# Tuning a minibinder against integration host factor subunit beta

The target was integration host factor subunit beta, from an unclassified Candidatus Accumulibacter: MTMTMKTNDLIDLTTRITGIPEVFVRDAIETALLVIIDALAEDETVKLRGLGKFSVRRRLPMLGVIPGGELECSIKGPRVPHFSGAEKLQAELNLRRGG

The starting binder was a helical miniprotein of 74 residues: MSEIIEALKRLEKSLDPKGRKVIEKAIEKLESNEGEEGLRAAFSALAVIILLSDDDAIVDEAEEIIKEIREEFQ

A model of the two together, with the target as the first chain:
């Protein structure tokens, strides 16, 4: 069983750490998520310092069979989100496990 | 309140066009004198700027404005 932090858990934790009222924290976090989603929808890269980079990529072209049995390579794959973790994140993950 | 608006306007001048748009909307909401709603909009805009900025000077300036906003609602 894997523990999962949900958006409300993130909001509650951030509120406790900062002392900022929940309504302010909730607004800020939800706004940031929407800004990120909107940027990705426009094919922008979103870089978050210390965490990583979100981008939009196409999966490999789909191969189709045309009449005559030959492969068709021109079919474009769907757009998918992609995350690439920062070196800082990898260092932090290994530090906690090692320390 | 007006000191927060002036600080946001100063920060806006340092931002790229996308950052300016975010801050501009917050300034408009705060200028319409919505009270807490304006402060929430300003706080959210500053949080987005901090999250997405590569410039430590911009981050520091945004954090200072957040301190002023916290004083208004505490």
């Amino acid at each position: 069983m894997t523990m999962t932090m949900k958006t409300n858990d993130l909001i509650d934790l951030t509120t406790r750490i900062t002392g900022i009222p929940e309504v302010f924290v909730r607004d800020a976090i939800e706004t940031a998520l929407l800004v990120i989603i909107d940027a990705l929808a426009e094919d922008e890269t979103v870089k978050l310092r210390g965490l990583g980079k979100f981008s939009v990529r196409r999966r490999l072209p789909m191969l189709g069979v045309i009449p005559g049995g030959e492969l068709e390579c021109s079919i474009k794959g769907p757009r998918v989100p992609h995350f690439s973790g920062a070196e800082k994140l990898q260092a932090e993950l290994n530090l906690r496990r090692g320390g | 309140m007006s000191e927060i608006i002036e600080a946001l306007k100063r920060l806006e001048k340092s931002l790229d066009p996308k950052g300016r748009k975010v801050i501009e909307k917050a300034i408009e909401k705060l200028e319409s004198n919505e009270g807490e709603e304006g402060l929430r909009a300003a706080f959210s805009a500053l949080a987005v700027i901090i999250l997405l900025s590569d410039d430590d000077a911009i981050v520091d300036e945004a954090e200072e404005i957040i301190k002023e906003i916290r004083e208004e609602f505490q």

The site ran from a hydrophobic patch around target I20, P21 and F24, along a helix bearing D27, A28, T31 and V35, past D38, E42 and E44, to K47, L48 and R49. The binder's third helix lay along it, flanked by the second and fourth.

All structures and effects on binding described here were predicted by a model, not measured in a laboratory. Each candidate was made from the best design so far, called the template. Mutations always refer to the binder.

## 1. R40A

Binder R40, in the third helix, rested against target V23 and F24 and formed a salt bridge with D27. R40A was predicted to be highly detrimental to binding. The model could no longer place the binder reliably, suggesting that arginine's charge, reach or both mattered.

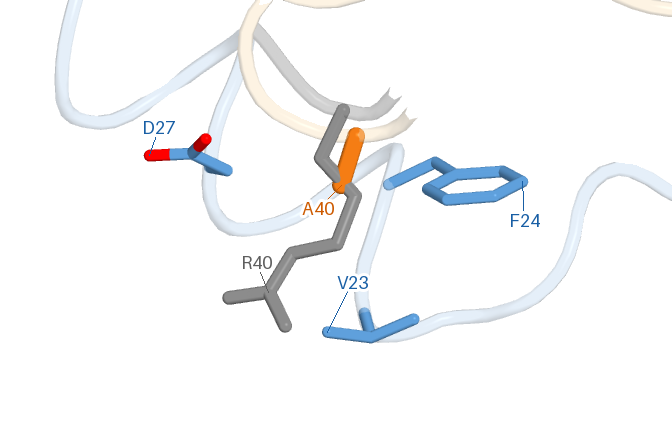
R40A, with the old side chain in gray, the new one in orange, and target V23, F24 and D27 in blue. These views use one predicted model apiece and draw its polar contacts as dashes; the description keeps to bonds found in a majority of the models.

## 2. L39N/L52I

In the same helix, L39 leaned on target F24, while L52 grazed V35, V46, K47 and L48. For this variant, predicted affinity fell sharply. N39 still met F24, I52 only brushed K47, and binder R70 lost its hydrogen bond to the backbone of target T18. Polar asparagine may suit the aromatic patch poorly, though either mutation could have been responsible.

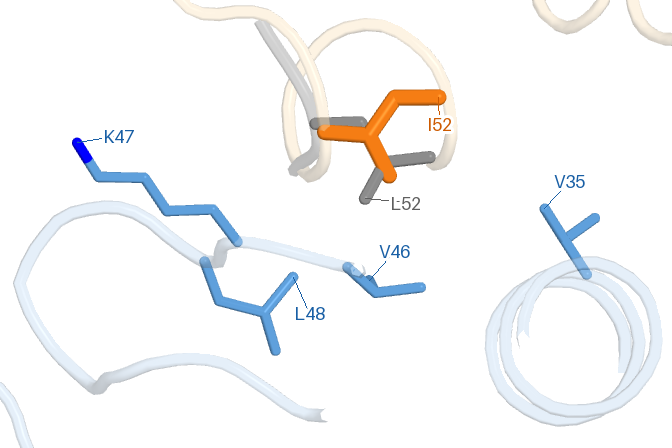
L52I beside target V35, V46, K47 and L48.

## 3. E36Y

Binder E36, near the start of the third helix, lay against target F24. With E36Y introduced, the model showed looser binding. Tyrosine reached both V23 and F24, but binder S44 stopped packing against target A28. The bulky ring may have shifted how the helix sat.

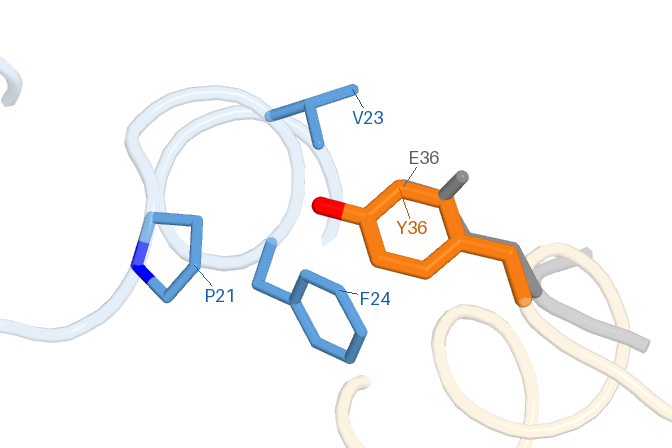
E36Y near target P21, V23 and F24.

## 4. V48A/L52N

Binder V48 nestled among target T31, A32 and V35, and one turn later L52 skimmed V35 and the neighboring strand. There was reason to expect much weaker binding from V48A/L52N. No dependable complex emerged. Both mutations removed hydrophobic surface, a plausible cause, but their effects could not be separated.

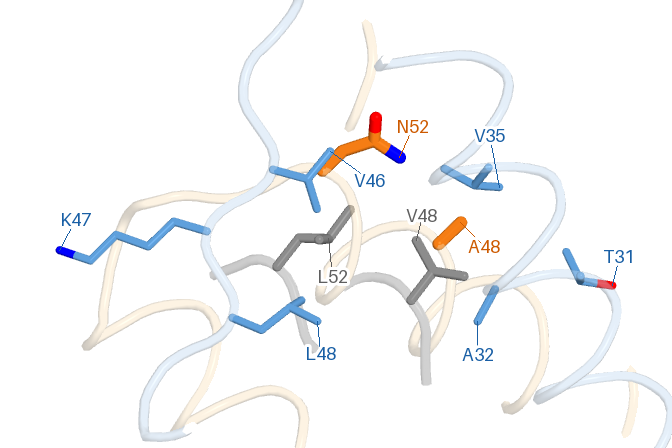
V48A/L52N with target T31, A32, V35 and V46 through L48.

## 5. F43L/D54E

Binder F43, midway along the third helix, sat against target I20, F24 and A28, while loop residue D54 scarcely reached R49. F43L/D54E left the binder's predicted hold far looser, with no trustworthy placement. Leucine may not fill the space taken by the aromatic ring, although this pair alone could not establish that.

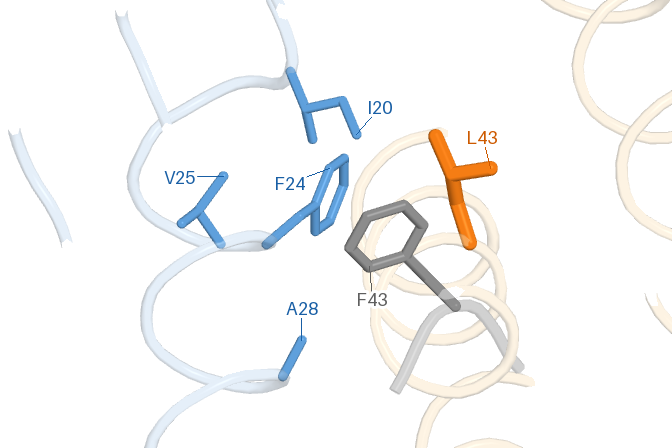
F43L among target I20, F24, V25 and A28.

## 6. E36P

Proline replaced binder E36, the glutamate lying against target F24. Judged against the template, the modelled hold was much looser. P36 made only glancing contact with F24, and binder R70 came away from target I20. Proline may have disturbed the start of the helix, and since tyrosine also fared poorly, glutamate's flexibility or charge may matter here.

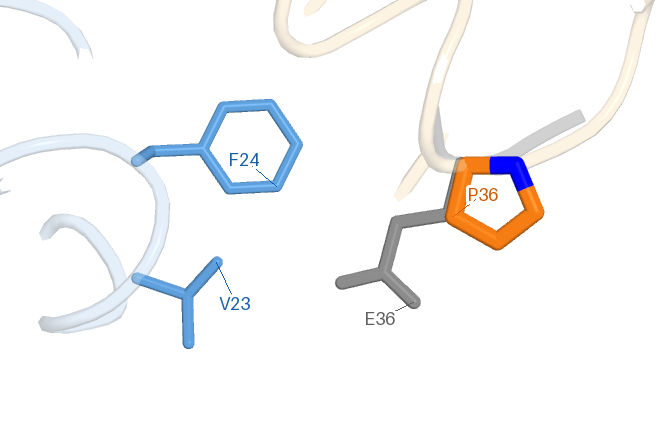
E36P next to target V23 and F24.

## 7. F43L/L52H

This candidate changed binder F43, which contacted target I20, F24 and A28, along with L52, at the edge of the target strand. The pair was predicted to be very harmful to binding. The binder's position became uncertain. Losing the phenyl ring was again a possible cause, as was placing polar histidine near hydrophobic target residues.

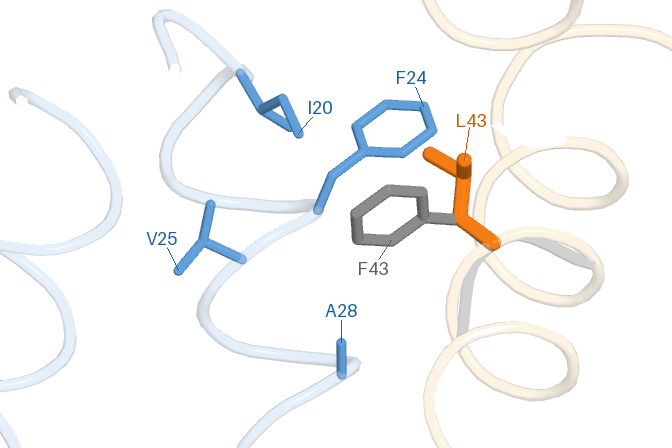
F43L laid onto the template's pose, with target I20, F24, V25 and A28.

## 8. L39M/S53I

Binder L39 touched target F24, and the backbone of loop residue S53 hydrogen-bonded to target R49. Computed affinity dropped steeply for L39M/S53I. Methionine kept the F24 contact, but I53 lost the hydrogen bond and only grazed R49. A branched side chain may have reshaped the loop, though a cost from methionine could not be excluded.

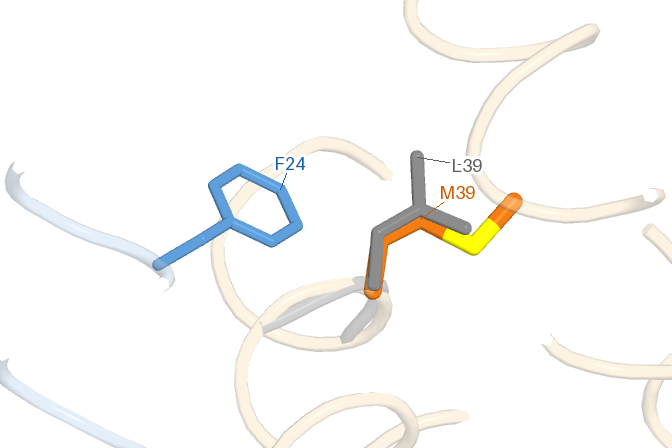
L39M beside target F24.

## 9. S44A

Binder S44, in the third helix, pressed against target A28 and T31 and hydrogen-bonded to the A28 backbone. Introducing S44A gave tighter predicted binding. Alanine gave up that bond but fitted against D27, A28 and T31, and binder R40 added packing against D27. Alanine favors helices and is easier to bury than serine, which probably suited this close approach. S44A entered the template.

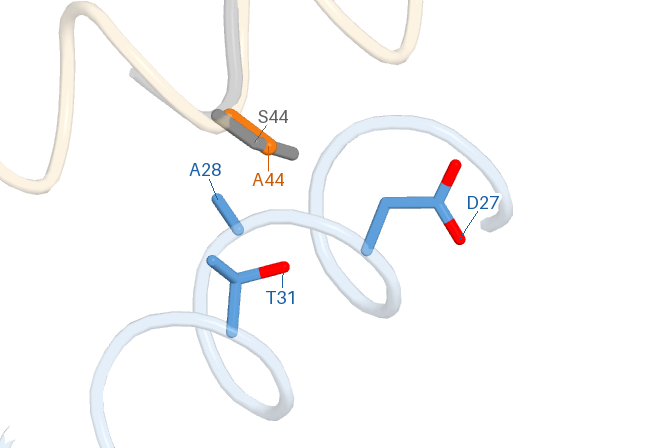
S44A facing target D27, A28 and T31.

## 10. D54E

Binder D54, in marginal contact with target R49, was now changed alone. Binding was expected to be neither stronger nor weaker, and the mutation was not kept. The longer glutamate formed a salt bridge with target K47, perhaps too exposed to water to add much. This pointed to F43L as the likelier problem in candidate 5.

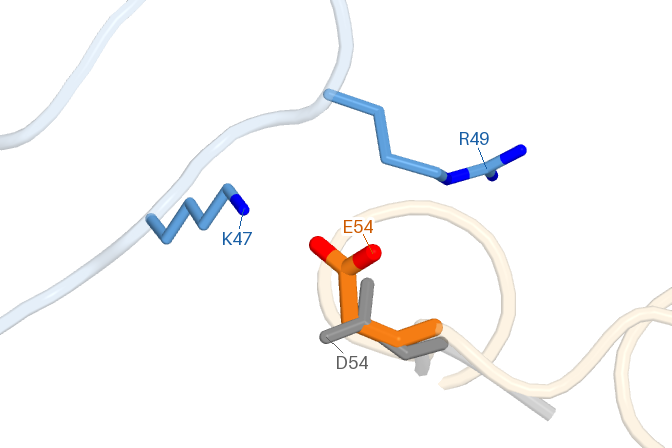
D54E with target K47 and R49.

## 11. I50M/L51F

Late in the third helix, binder I50 brushed target R49 and L51 rested on L48. I50M/L51F left the modelled grip much looser. No reliable arrangement was found, so contacts could not explain the loss. Phenylalanine may have been too bulky, or methionine may have upset the binder's own packing.

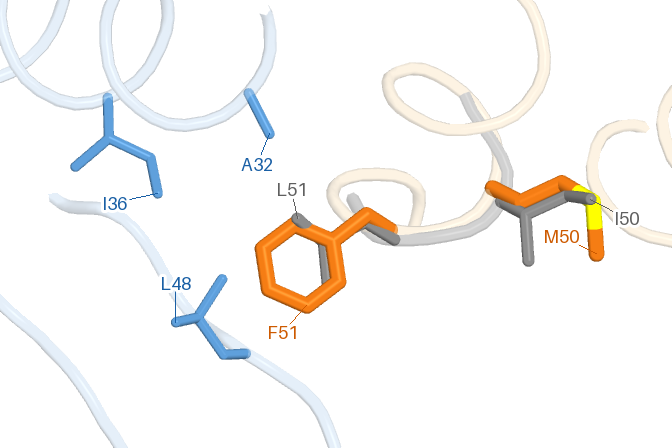
I50M/L51F near target A32, I36 and L48.

## 12. A47R/D56R

Binder A47 lightly touched target A28, while D56, in the fourth helix, formed a salt bridge with target R49. Compared with the template, this variant's predicted hold was far weaker, and its docking was unresolved. Arginine could have crowded the helices at position 47, repelled R49 from position 56, or both.

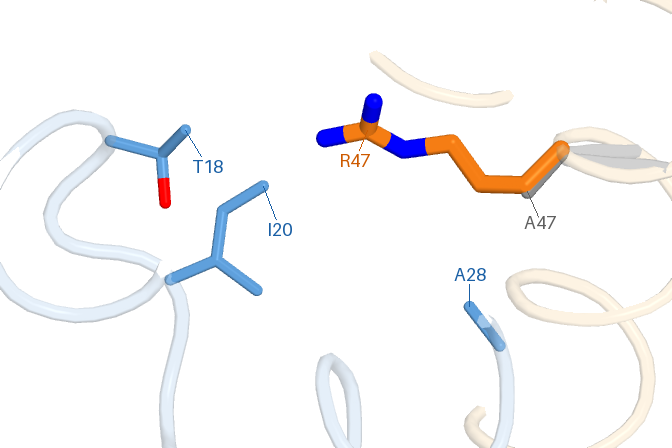
A47R superimposed on the template's pose, with target T18, I20 and A28.

## 13. K18I/R40V

Binder K18, in the second helix, paired with target E44, while R40 paired with D27 and lay across V23 and F24. K18I/R40V was predicted to damage binding severely. The model settled on no convincing complex. Neither replacement could form a salt bridge, and the result echoed R40A without isolating either mutation.

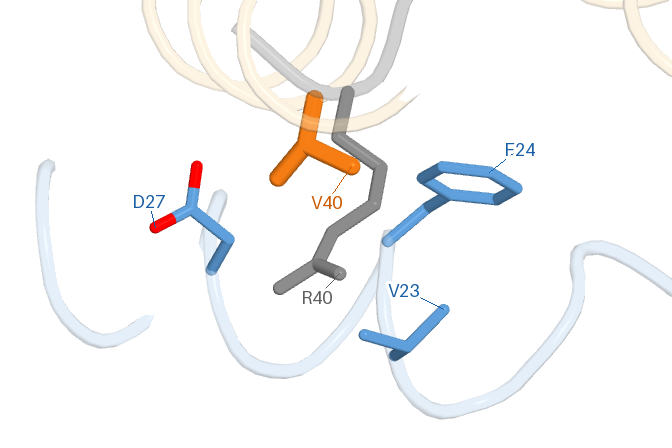
R40V beside target V23, F24 and D27.

## 14. L39F/L52H

Binder L39 contacted target F24, and L52 skirted V35 and the strand. For L39F/L52H, predicted affinity plunged. Without a credible bound structure, the cause stayed unclear. Every candidate that altered L52 had fared badly, but each also carried another mutation.

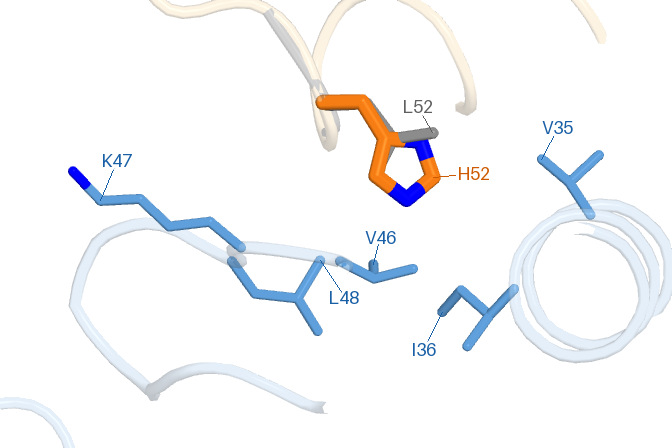
L52H overlaid on the template's pose, with target V35, I36 and V46 through L48.

## 15. K18R/V59I

Binder K18 formed a salt bridge with target E44, whereas V59, in the fourth helix, had no consistent target contact. With K18R/V59I, the model showed tighter binding. R18 bridged to D38, E42 and E44 and lay against A39, while I59 just reached R49. Binder K21 also paired with target D38 and binder V22 met V35, although R70 let go of target T18 and I20.

Arginine's broad charged group plausibly suited the acidic cluster, but V59I may also have contributed. Both mutations joined the template.

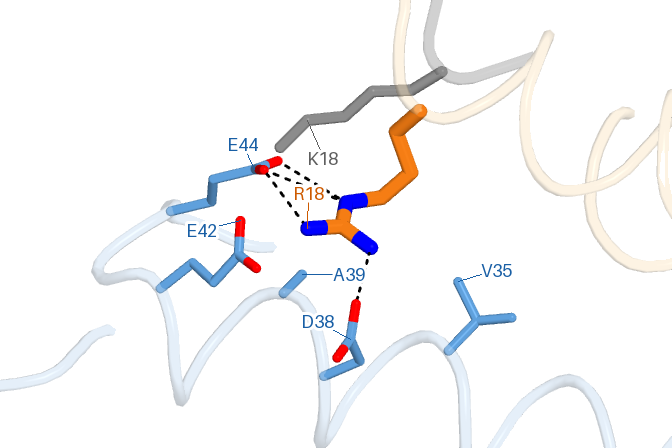
K18R with target V35, D38, A39, E42 and E44.

## 16. R18Y

Tyrosine replaced the new binder R18, which engaged target D38, A39, E42 and E44. There was reason to expect far weaker binding. Y18 leaned on V35 with no salt bridges, and binder K21 and V22 lost their new contacts, though R70 regained its old ones. The acidic cluster appeared to need a positive partner.

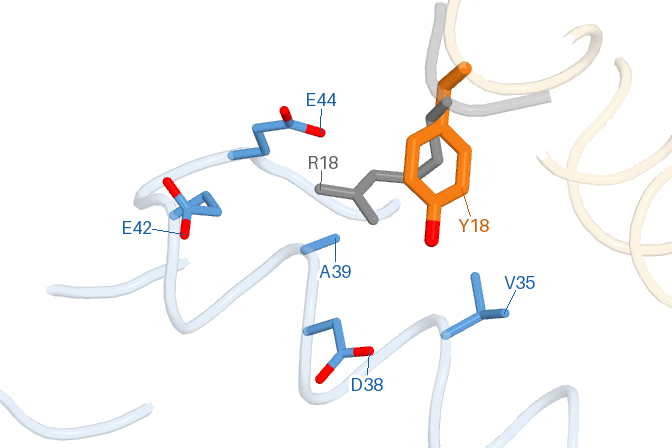
R18Y with target V35, D38, A39, E42 and E44.

## 17. D54E/F73Y

Binder D54 grazed target R49, and F73, at the end of the fourth helix, covered target P21 and F24. D54E/F73Y left the predicted hold about as it was, and the template stayed unchanged. E54 again paired with K47, while tyrosine kept the ring's contacts, suggesting that its hydroxyl was tolerated.

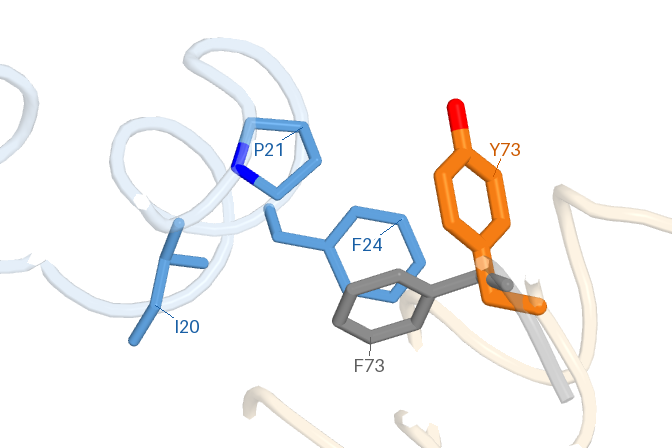
F73Y near target I20, P21 and F24.

## The final design and what this target wants

The best design by predicted binding carried K18R/S44A/V59I: MSEIIEALKRLEKSLDPRGRKVIEKAIEKLESNEGEEGLRAAFAALAVIILLSDDDAIIDEAEEIIKEIREEFQ

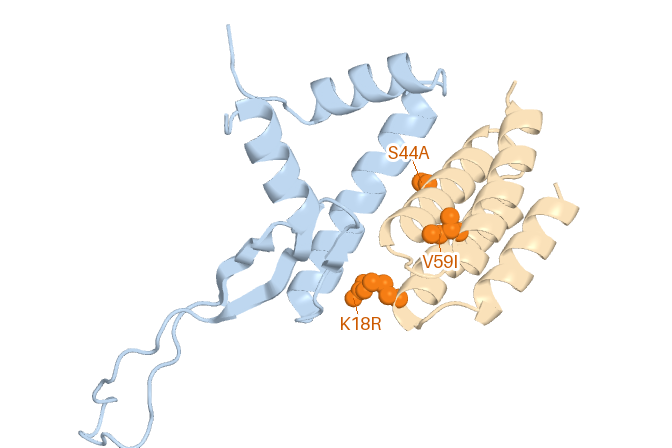
The final complex, with the target in pale blue, the binder in pale orange and the K18R/S44A/V59I side chains as orange spheres.

The predictions favor a third helix fitted closely to the target, with aromatic F43 against target I20, F24 and A28, small A44 opposite A28 and T31, and aliphatic V48 and L51 against V35 and L48. Around target F24, they favor keeping binder E36 and L39, with phenylalanine or tyrosine at position 73. They also favor long, positive side chains opposite the target's acids: R40 at D27, and R18 at D38, E42 and E44.

They argue against removing those charges or putting tyrosine or proline at binder position 36. Extra bulk at 47 or 51 and replacement of L39, F43, V48, L52 or S53 also look risky, although that evidence came from paired mutations. Contacts alone were an unreliable guide: an added salt bridge to target K47 changed little, while trading serine's hydrogen bond for alanine's close fit improved predicted binding.